Side-chain changes in a minibinder against a bacterial methyltransferase DNA-binding domain protein

The starting design is an 87-residue minibinder that lays its second and third helices against the target, a bacterial methylated-DNA-[protein]-cysteine S-methyltransferase DNA binding domain-containing protein. All structures and binding effects here are computed by a model, not measured.

Target sequence: MAKHSDELAQQILTVVDLIPRGQVASYGQVARLAGLPQHARLVGYVLKQLDAGADLPWHRVINSQGKIGLGKLDDDGANVQQQKLLAEGVAVIAGKIDLKKYQWKG

Starting binder: SQEEEDRGLTVEEYRALLVELRADLPFLQAAQISIQAMQRRRVPADPSERNIRKYEAAKELMKFLIRNARERIRRVEGNLAEAEAAQ

A model of the two together, with the target as the first chain:
Amino acid sequence: MAKHSDELAQQILTVVDLIPRGQVASYGQVARLAGLPQHARLVGYVLKQLDAGADLPWHRVINSQGKIGLGKLDDDGANVQQQKLLAEGVAVIAGKIDLKKYQWKG
Amino acid sequence: SQEEEDRGLTVEEYRALLVELRADLPFLQAAQISIQAMQRRRVPADPSERNIRKYEAAKELMKFLIRNARERIRRVEGNLAEAEAAQ
């Protein structure tokens, strides 16, 4: 049983689930809150393993410059992360989000 | 292990590590308070089992992280004292 790696993934997913609708968080922000402050890449790895239909808000996680980077595509080849953000009222312009307006303070 | 990484440092390295660790603890404590406030607001508005479980998991995570942070600080303080005594 890979209990340690499951625990780290679960810590990350617990934090991601807290990000409110209409707000975004960076990989580093999630990592720090999950007790993994130097492991922002692990956050990305964990989220990339999720199905696009996973029941938690993986789409609300972006890089420190406000760019989307989780490249999950729907059946038509459209970017699922961008679609989900737009549906929540988060403006995505050329793959970028205004962090002053949308970043979670959490 | 974290205990192994926190051994064999110089006195200066231990002191620098403690500055970082002591700064992280208030961040985690503020996050704990924020999560409790979110829970008080969000669970009554949506008392689903999923939402209840979400905030309970987040609260347990913060308790765990704060306890670990305090324990690590105590351990590194002890290692520093040993290093200072050996000078």
């Amino acid at each position: 049983m890979a209990k340690h790696s499951d625990e780290l993934a679960q810590q990350i997913l617990t934090v991601v689930d807290l990000i409110p609708r209409g707000q975004v968080a960076s990989y580093g922000q999630v990592a720090r809150l999950a007790g993994l402050p130097q492991h922002a890449r692990l956050v990305g790895y964990v989220l990339k393993q999720l199905d696009a239909g996973a029941d938690l808000p993986w789409h609300r996680v972006i890089n420190s410059q406000g760019k989307i980077g989780l490249g999950k595509l729907d059946d038509d080849g459209a970017n699922v992360q961008q679609q989900k953000l737009l549906a929540e009222g988060v403006a995505v312009i050329a793959g970028k989000i205004d962090l002053k307006k949308y970043q979670w303070k959490g | 292990s974290q205990e192994e990484e926190d051994r064999g440092l110089t006195v200066e390295e231990y002191r620098a590590l403690l500055v970082e660790l002591r700064a992280d603890l208030p961040f985690l404590q503020a996050a704990q308070i924020s999560i409790q406030a979110m829970q008080r607001r969000r669970v009554p508005a949506d008392p689903s089992e999923r939402n209840i479980r979400k905030y309970e998991a987040a609260k347990e995570l913060m308790k765990f992280l704060i306890r670990n942070a305090r324990e690590r600080i105590r351990r590194v303080e002890g290692n520093l004292a040993e290093a200072e005594a050996a000078q």

On binder helix 2, Asp24 forms a salt bridge with target Arg32, Phe27 rests against target Arg32 and Leu33, and Ile35 meets target Leu18. On helix 3, Arg50 pairs with target Asp17 and Asp55, Lys54 lies against that same Asp17, and Tyr55 and Ala58 join Ile35 around target Leu18. Farther along, binder Leu61 covers target Gln11 and Thr14, Met62 meets target Leu33, and Leu65 sits over target Ala34 and Gly35. Each mutation is made in the binder, on the best design so far.

1. Arg50Met replaces the arginine that forms salt bridges with target Asp17 and Asp55 and hydrogen bonds to the Asp55 backbone. From what the model says, it likely has little effect on binding, and it is not kept. Methionine finds no stable partner and the binder shifts, losing the Asp24 salt bridge and moving Phe27 onto target Pro37. Binder Ala31 and Met38 now reach target Leu33, which may offset the losses.

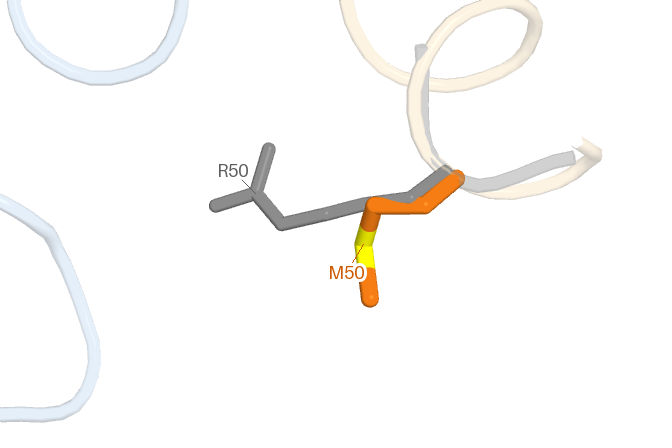
Arg50Met, with the old binder laid onto the new pose, the old side chain gray and the new one orange; target residues, blue in close-ups, are too distant to appear here. Here and below, any dashes link polar atoms that lie close in one sampled model; some don't hold up in repeat predictions, and the text doesn't count them.

2. Ala58Asn puts a larger, polar side chain where a methyl group meets target Leu18. For binding to the target, the mutation is predicted to be harmful, so Ala58 stays. The binder adopts a different pose, with Asn58 against target Leu36. An amide probably fits poorly in the snug, nonpolar space beside Leu18.

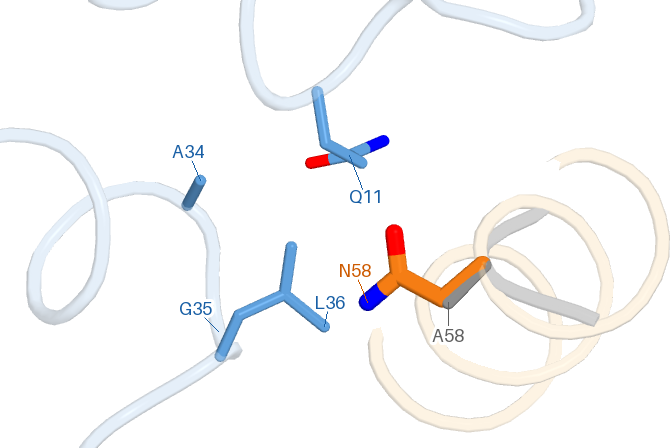
Ala58Asn with target Gln11, Ala34, Gly35 and Leu36, the old binder overlaid on the new pose.

3. Arg42Asn removes a positive charge from a helix 2 position that only grazes target Pro20. In this mutant, predicted binding is about preserved, and the change is not adopted. Asn42 brushes target Gly106 in a shifted pose. Binder Met38 gains contact with target Leu33 and Gly106, Phe27 moves to target Pro37, and the Asp24 salt bridge breaks, so gains and losses may roughly cancel.

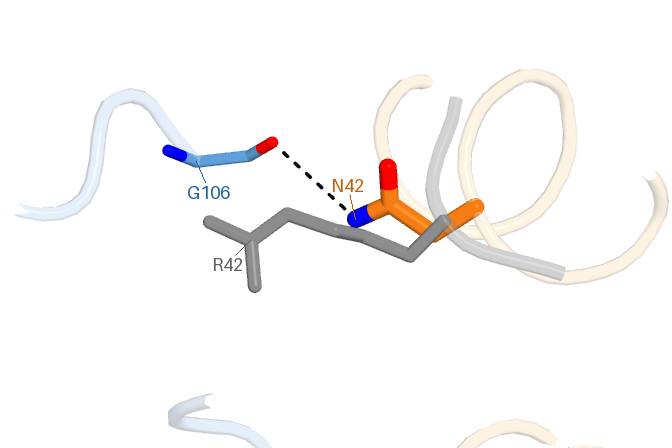
Arg42Asn with target Gly106, the old binder overlaid on the new pose.

4. Phe27Glu swaps the ring lying on target Arg32 and Leu33 for a carboxylate. For this variant, the computed strength of binding shrinks, and Phe27 stays. Glu27 settles against target Pro37 without pairing with Arg32. The shifted binder picks up contacts at target Leu33 and Gly106, but loses the Asp24 salt bridge, the Ile35 contact with target Leu18 and the Arg50 hydrogen bond to the target backbone. The ring's broad nonpolar face seems to suit this patch better than a charge.

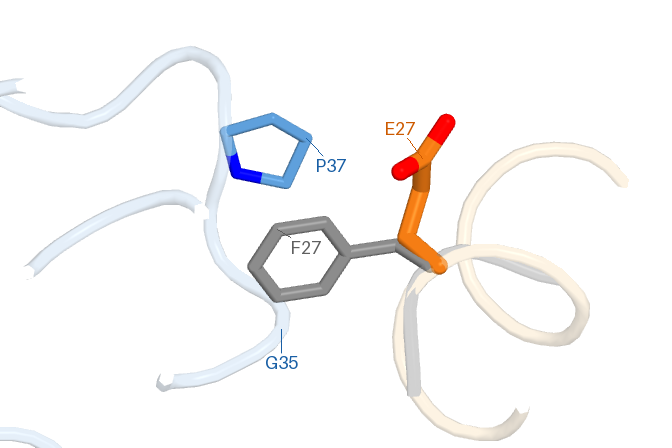
Phe27Glu with target Gly35 and Pro37, the old binder overlaid on the new pose.

5. Met38Gln places an amide on helix 2, where methionine makes only glancing contact with target Leu18 and Trp104. Next to the best design so far, this variant is predicted to bind better, and it is carried forward. Gln38 itself only skims Leu18, so the contacts do not explain the gain. A polar group may simply be more comfortable at this loosely packed spot.

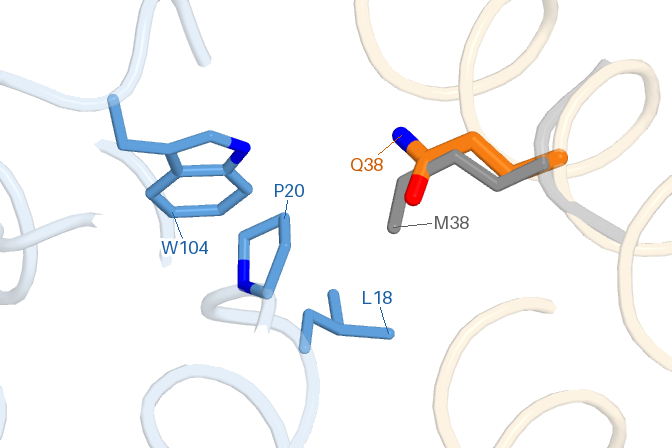
Met38Gln with target Leu18, Pro20 and Trp104.

6. Arg42Asp reverses the charge of the residue grazing target Pro20. According to the model, it likely enhances binding, and it joins Gln38 in the best design so far. Asp42 has no lasting target contact, but binder Gln38 now hydrogen bonds to target Trp104 and the Leu18 backbone. Meanwhile, binder Lys54 loses its hydrogen bond to the target Asp17 backbone, and Met62 leaves target Leu33. The benefit looks indirect, perhaps through better seating of Gln38. Asparagine was tried with Met38 still present, so the two substitutions do not isolate the effect of charge.

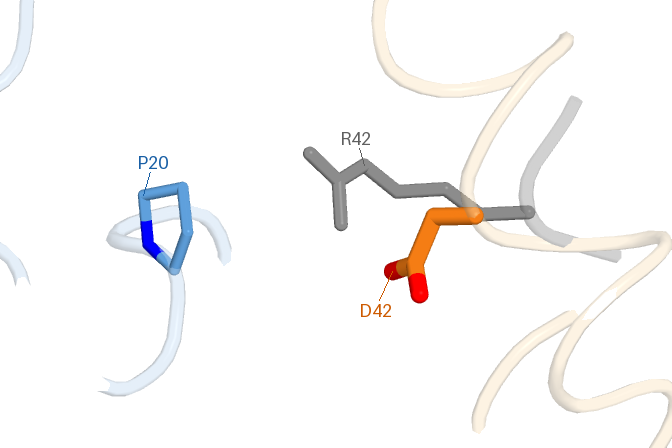
Arg42Asp with target Pro20.

7. Lys54Asn shortens and neutralizes the side chain lying against target Asp17. For binding, the mutation is predicted to be very harmful, and Lys54 stays. The binder docks differently, with Asn54 just brushing target Gln11. Lysine's reach and its positive charge near an acidic residue may both help hold helix 3 in place.

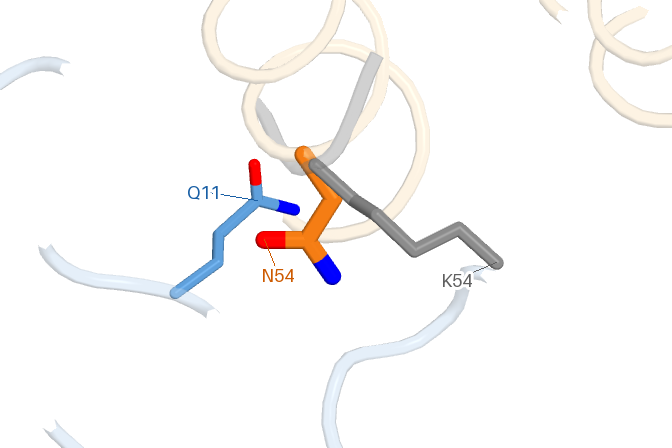
Lys54Asn with target Gln11, the old binder overlaid on the new pose.

8. Leu65Val trims the hydrophobic side chain covering target Ala34 and Gly35. In this mutant, modelled binding is essentially preserved, and the design keeps leucine. Valine still meets Gly35 but gives up the packing against Ala34, which suggests that a smaller nonpolar group is enough here.

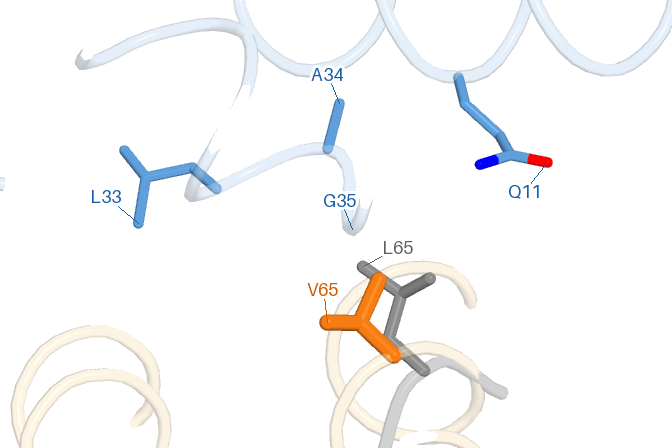
Leu65Val with target Gln11, Leu33, Ala34 and Gly35.

9. Lys54Arg retains the positive charge beside target Asp17 but carries it on a broader guanidinium group. The predicted strength of binding shrinks, so the mutation is dropped. Arg54 still lies against Asp17 and even adds a hydrogen bond to its backbone, so the contacts do not account for the decline. Charge alone is apparently insufficient, and lysine's slimmer shape may matter.

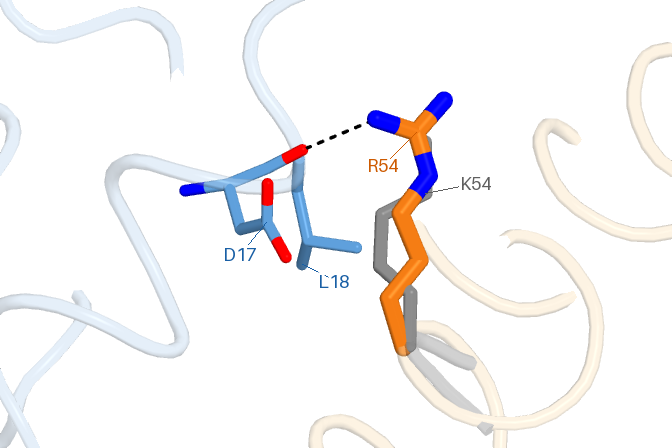
Lys54Arg with target Asp17 and Leu18.

10. Asp24Gln replaces the salt-bridge partner of target Arg32 with a longer, neutral amide. Compared with the best design so far, the variant is expected to bind about equally well, and it is not kept. Gln24 hydrogen bonds to the Arg32 backbone instead. Either one polar contact stands in for the other, or the salt bridge contributes little.

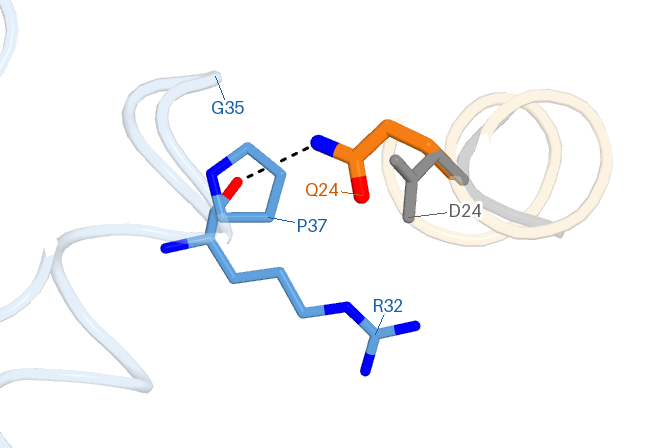
Asp24Gln with target Arg32, Gly35 and Pro37.

11. Ala23Asp adds a negative charge at a position in faint contact with target Arg32. Going by the model, it likely leaves binding much as it is, and Ala23 stays. The aspartate also only skims Arg32 and forms no salt bridge, probably because it sits too far out on the rim.

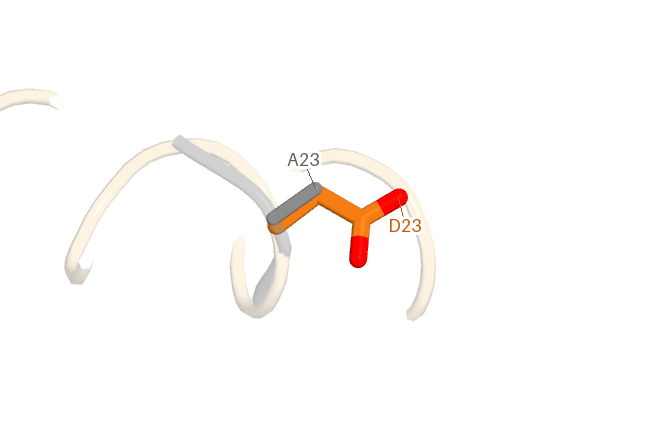
Ala23Asp, with no target residue near enough to be drawn.

12. Leu65Arg puts a long, charged side chain where leucine covers target Ala34 and Gly35. For binding, the computed effect is severely harmful, and Leu65 stays. Yet Arg65 keeps the Gly35 contact and hydrogen bonds to target Gln11 and the Ala34 backbone, while binder Arg50 gains packing against target Asp55. These contacts do not explain the loss. One possibility is that stripping water from the charge costs more than the new bonds repay, a cost valine would avoid.

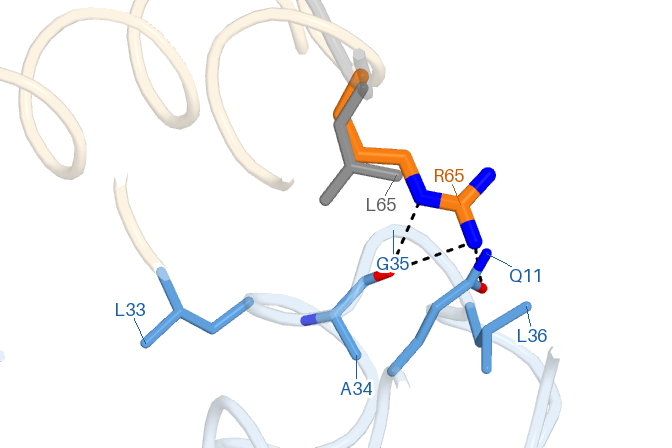
Leu65Arg with target Gln11, Leu33, Ala34, Gly35 and Leu36.

13. Asp24Pro exchanges the aspartate paired with target Arg32 for a rigid ring with no hydrogen-bond donor. In this mutant, predicted binding is roughly preserved, and the change is not adopted. Pro24 makes no consistent contact with the target, which strengthens the inference that the salt bridge is dispensable.

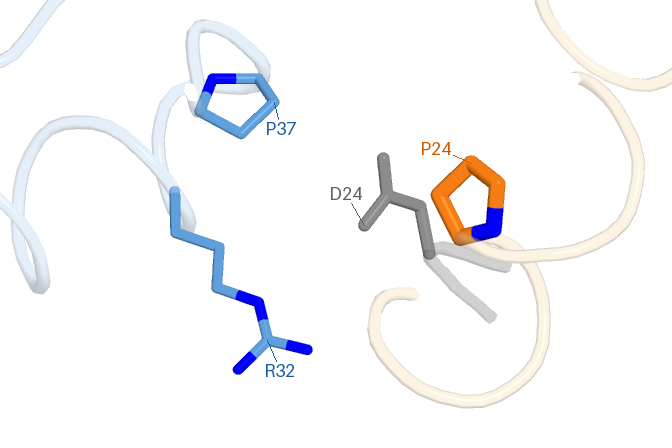
Asp24Pro with target Arg32 and Pro37.

14. Lys54Leu substitutes a branched hydrocarbon for the lysine against target Asp17. For this variant, the modelled strength of binding shrinks sharply, and lysine is retained. The binder takes a different pose, with Leu54 on target Gly35. Both uncharged replacements rearrange the complex while arginine does not, suggesting that positive charge here helps set the pose.

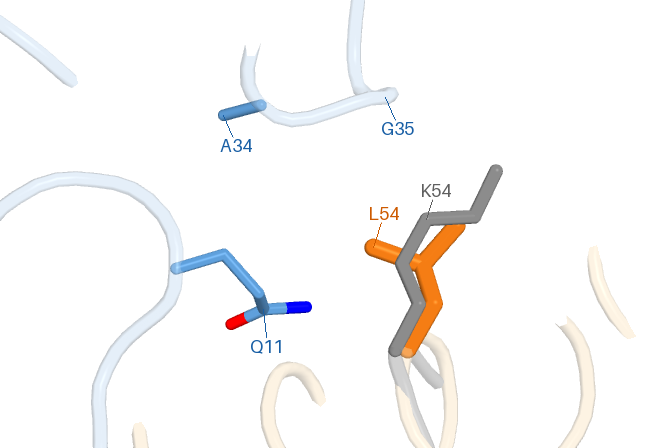
Lys54Leu with target Gln11, Ala34 and Gly35, the old binder overlaid on the new pose.

15. Asp24Tyr brings a large aromatic side chain to the position that pairs with target Arg32. Next to the best design so far, this variant is predicted to bind better, and it is carried forward. Tyr24 hydrogen bonds to the Arg32 backbone and lies against both Arg32 and target Pro37. Glutamine also bonds to that backbone without a gain, so the ring's added packing is the likelier cause.

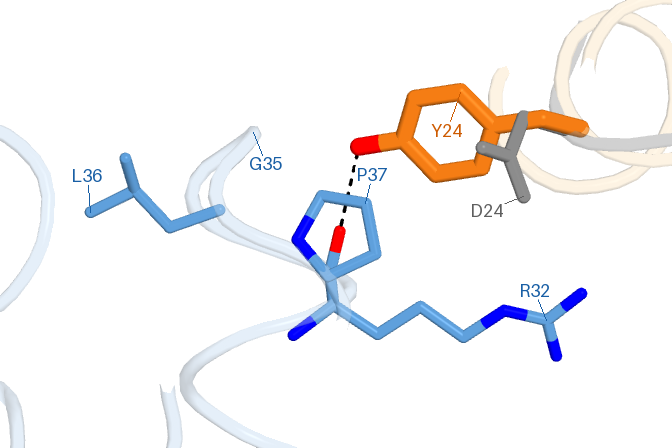
Asp24Tyr with target Arg32, Gly35, Leu36 and Pro37.

16. Ala57Gln lengthens a helix 3 residue that lightly touches target Thr14. From what the model says, it likely makes no real difference to binding, and Ala57 stays. Glutamine engages Thr14 no more closely than alanine does, so its extra atoms probably face solvent.

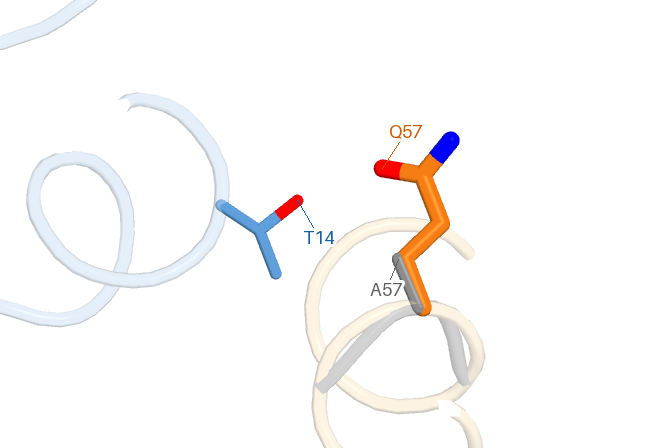
Ala57Gln with target Thr14.

The best design overall is Met38Gln+Arg42Asp+Asp24Tyr. It is predicted to bind far better than the starting design, and the model is confident in its interface.

Final binder: SQEEEDRGLTVEEYRALLVELRAYLPFLQAAQISIQAQQRRDVPADPSERNIRKYEAAKELMKFLIRNARERIRRVEGNLAEAEAAQ

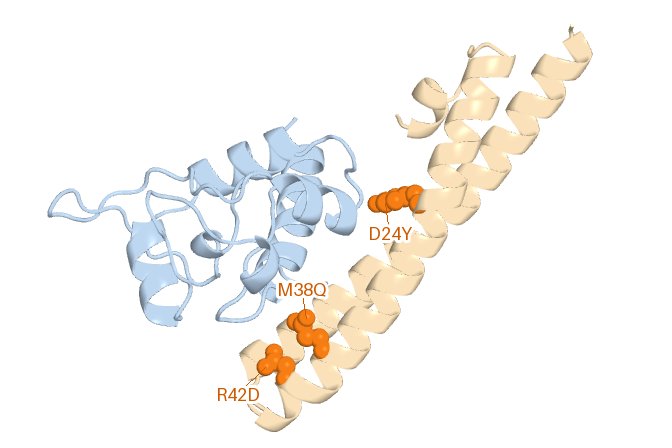
The final complex, with the target pale blue, the binder pale orange, and binder Tyr24, Gln38 and Asp42 as orange spheres.

For this target, the predictions favor a nonpolar center, with binder Ile35, Tyr55 and a small Ala58 around target Leu18, and Leu61 over target Gln11 and Thr14. Of these, only position 58 was varied. They favor aromatic rings at binder positions 24 and 27 against target Arg32, Leu33 and Pro37, and leucine or valine at 65 over target Gly35. On the polar side, they favor glutamine at 38 to hydrogen bond with target Trp104 and the Leu18 backbone, aspartate at 42 alongside it, and lysine at 54 beside target Asp17.

Binder positions 23 and 57 tolerate the changes tried, and the salt bridges from 24 and 50 appear less important than they look. The predictions argue against asparagine at 58, glutamate at 27 and arginine at 54, and most strongly against arginine at 65 or an uncharged residue at 54.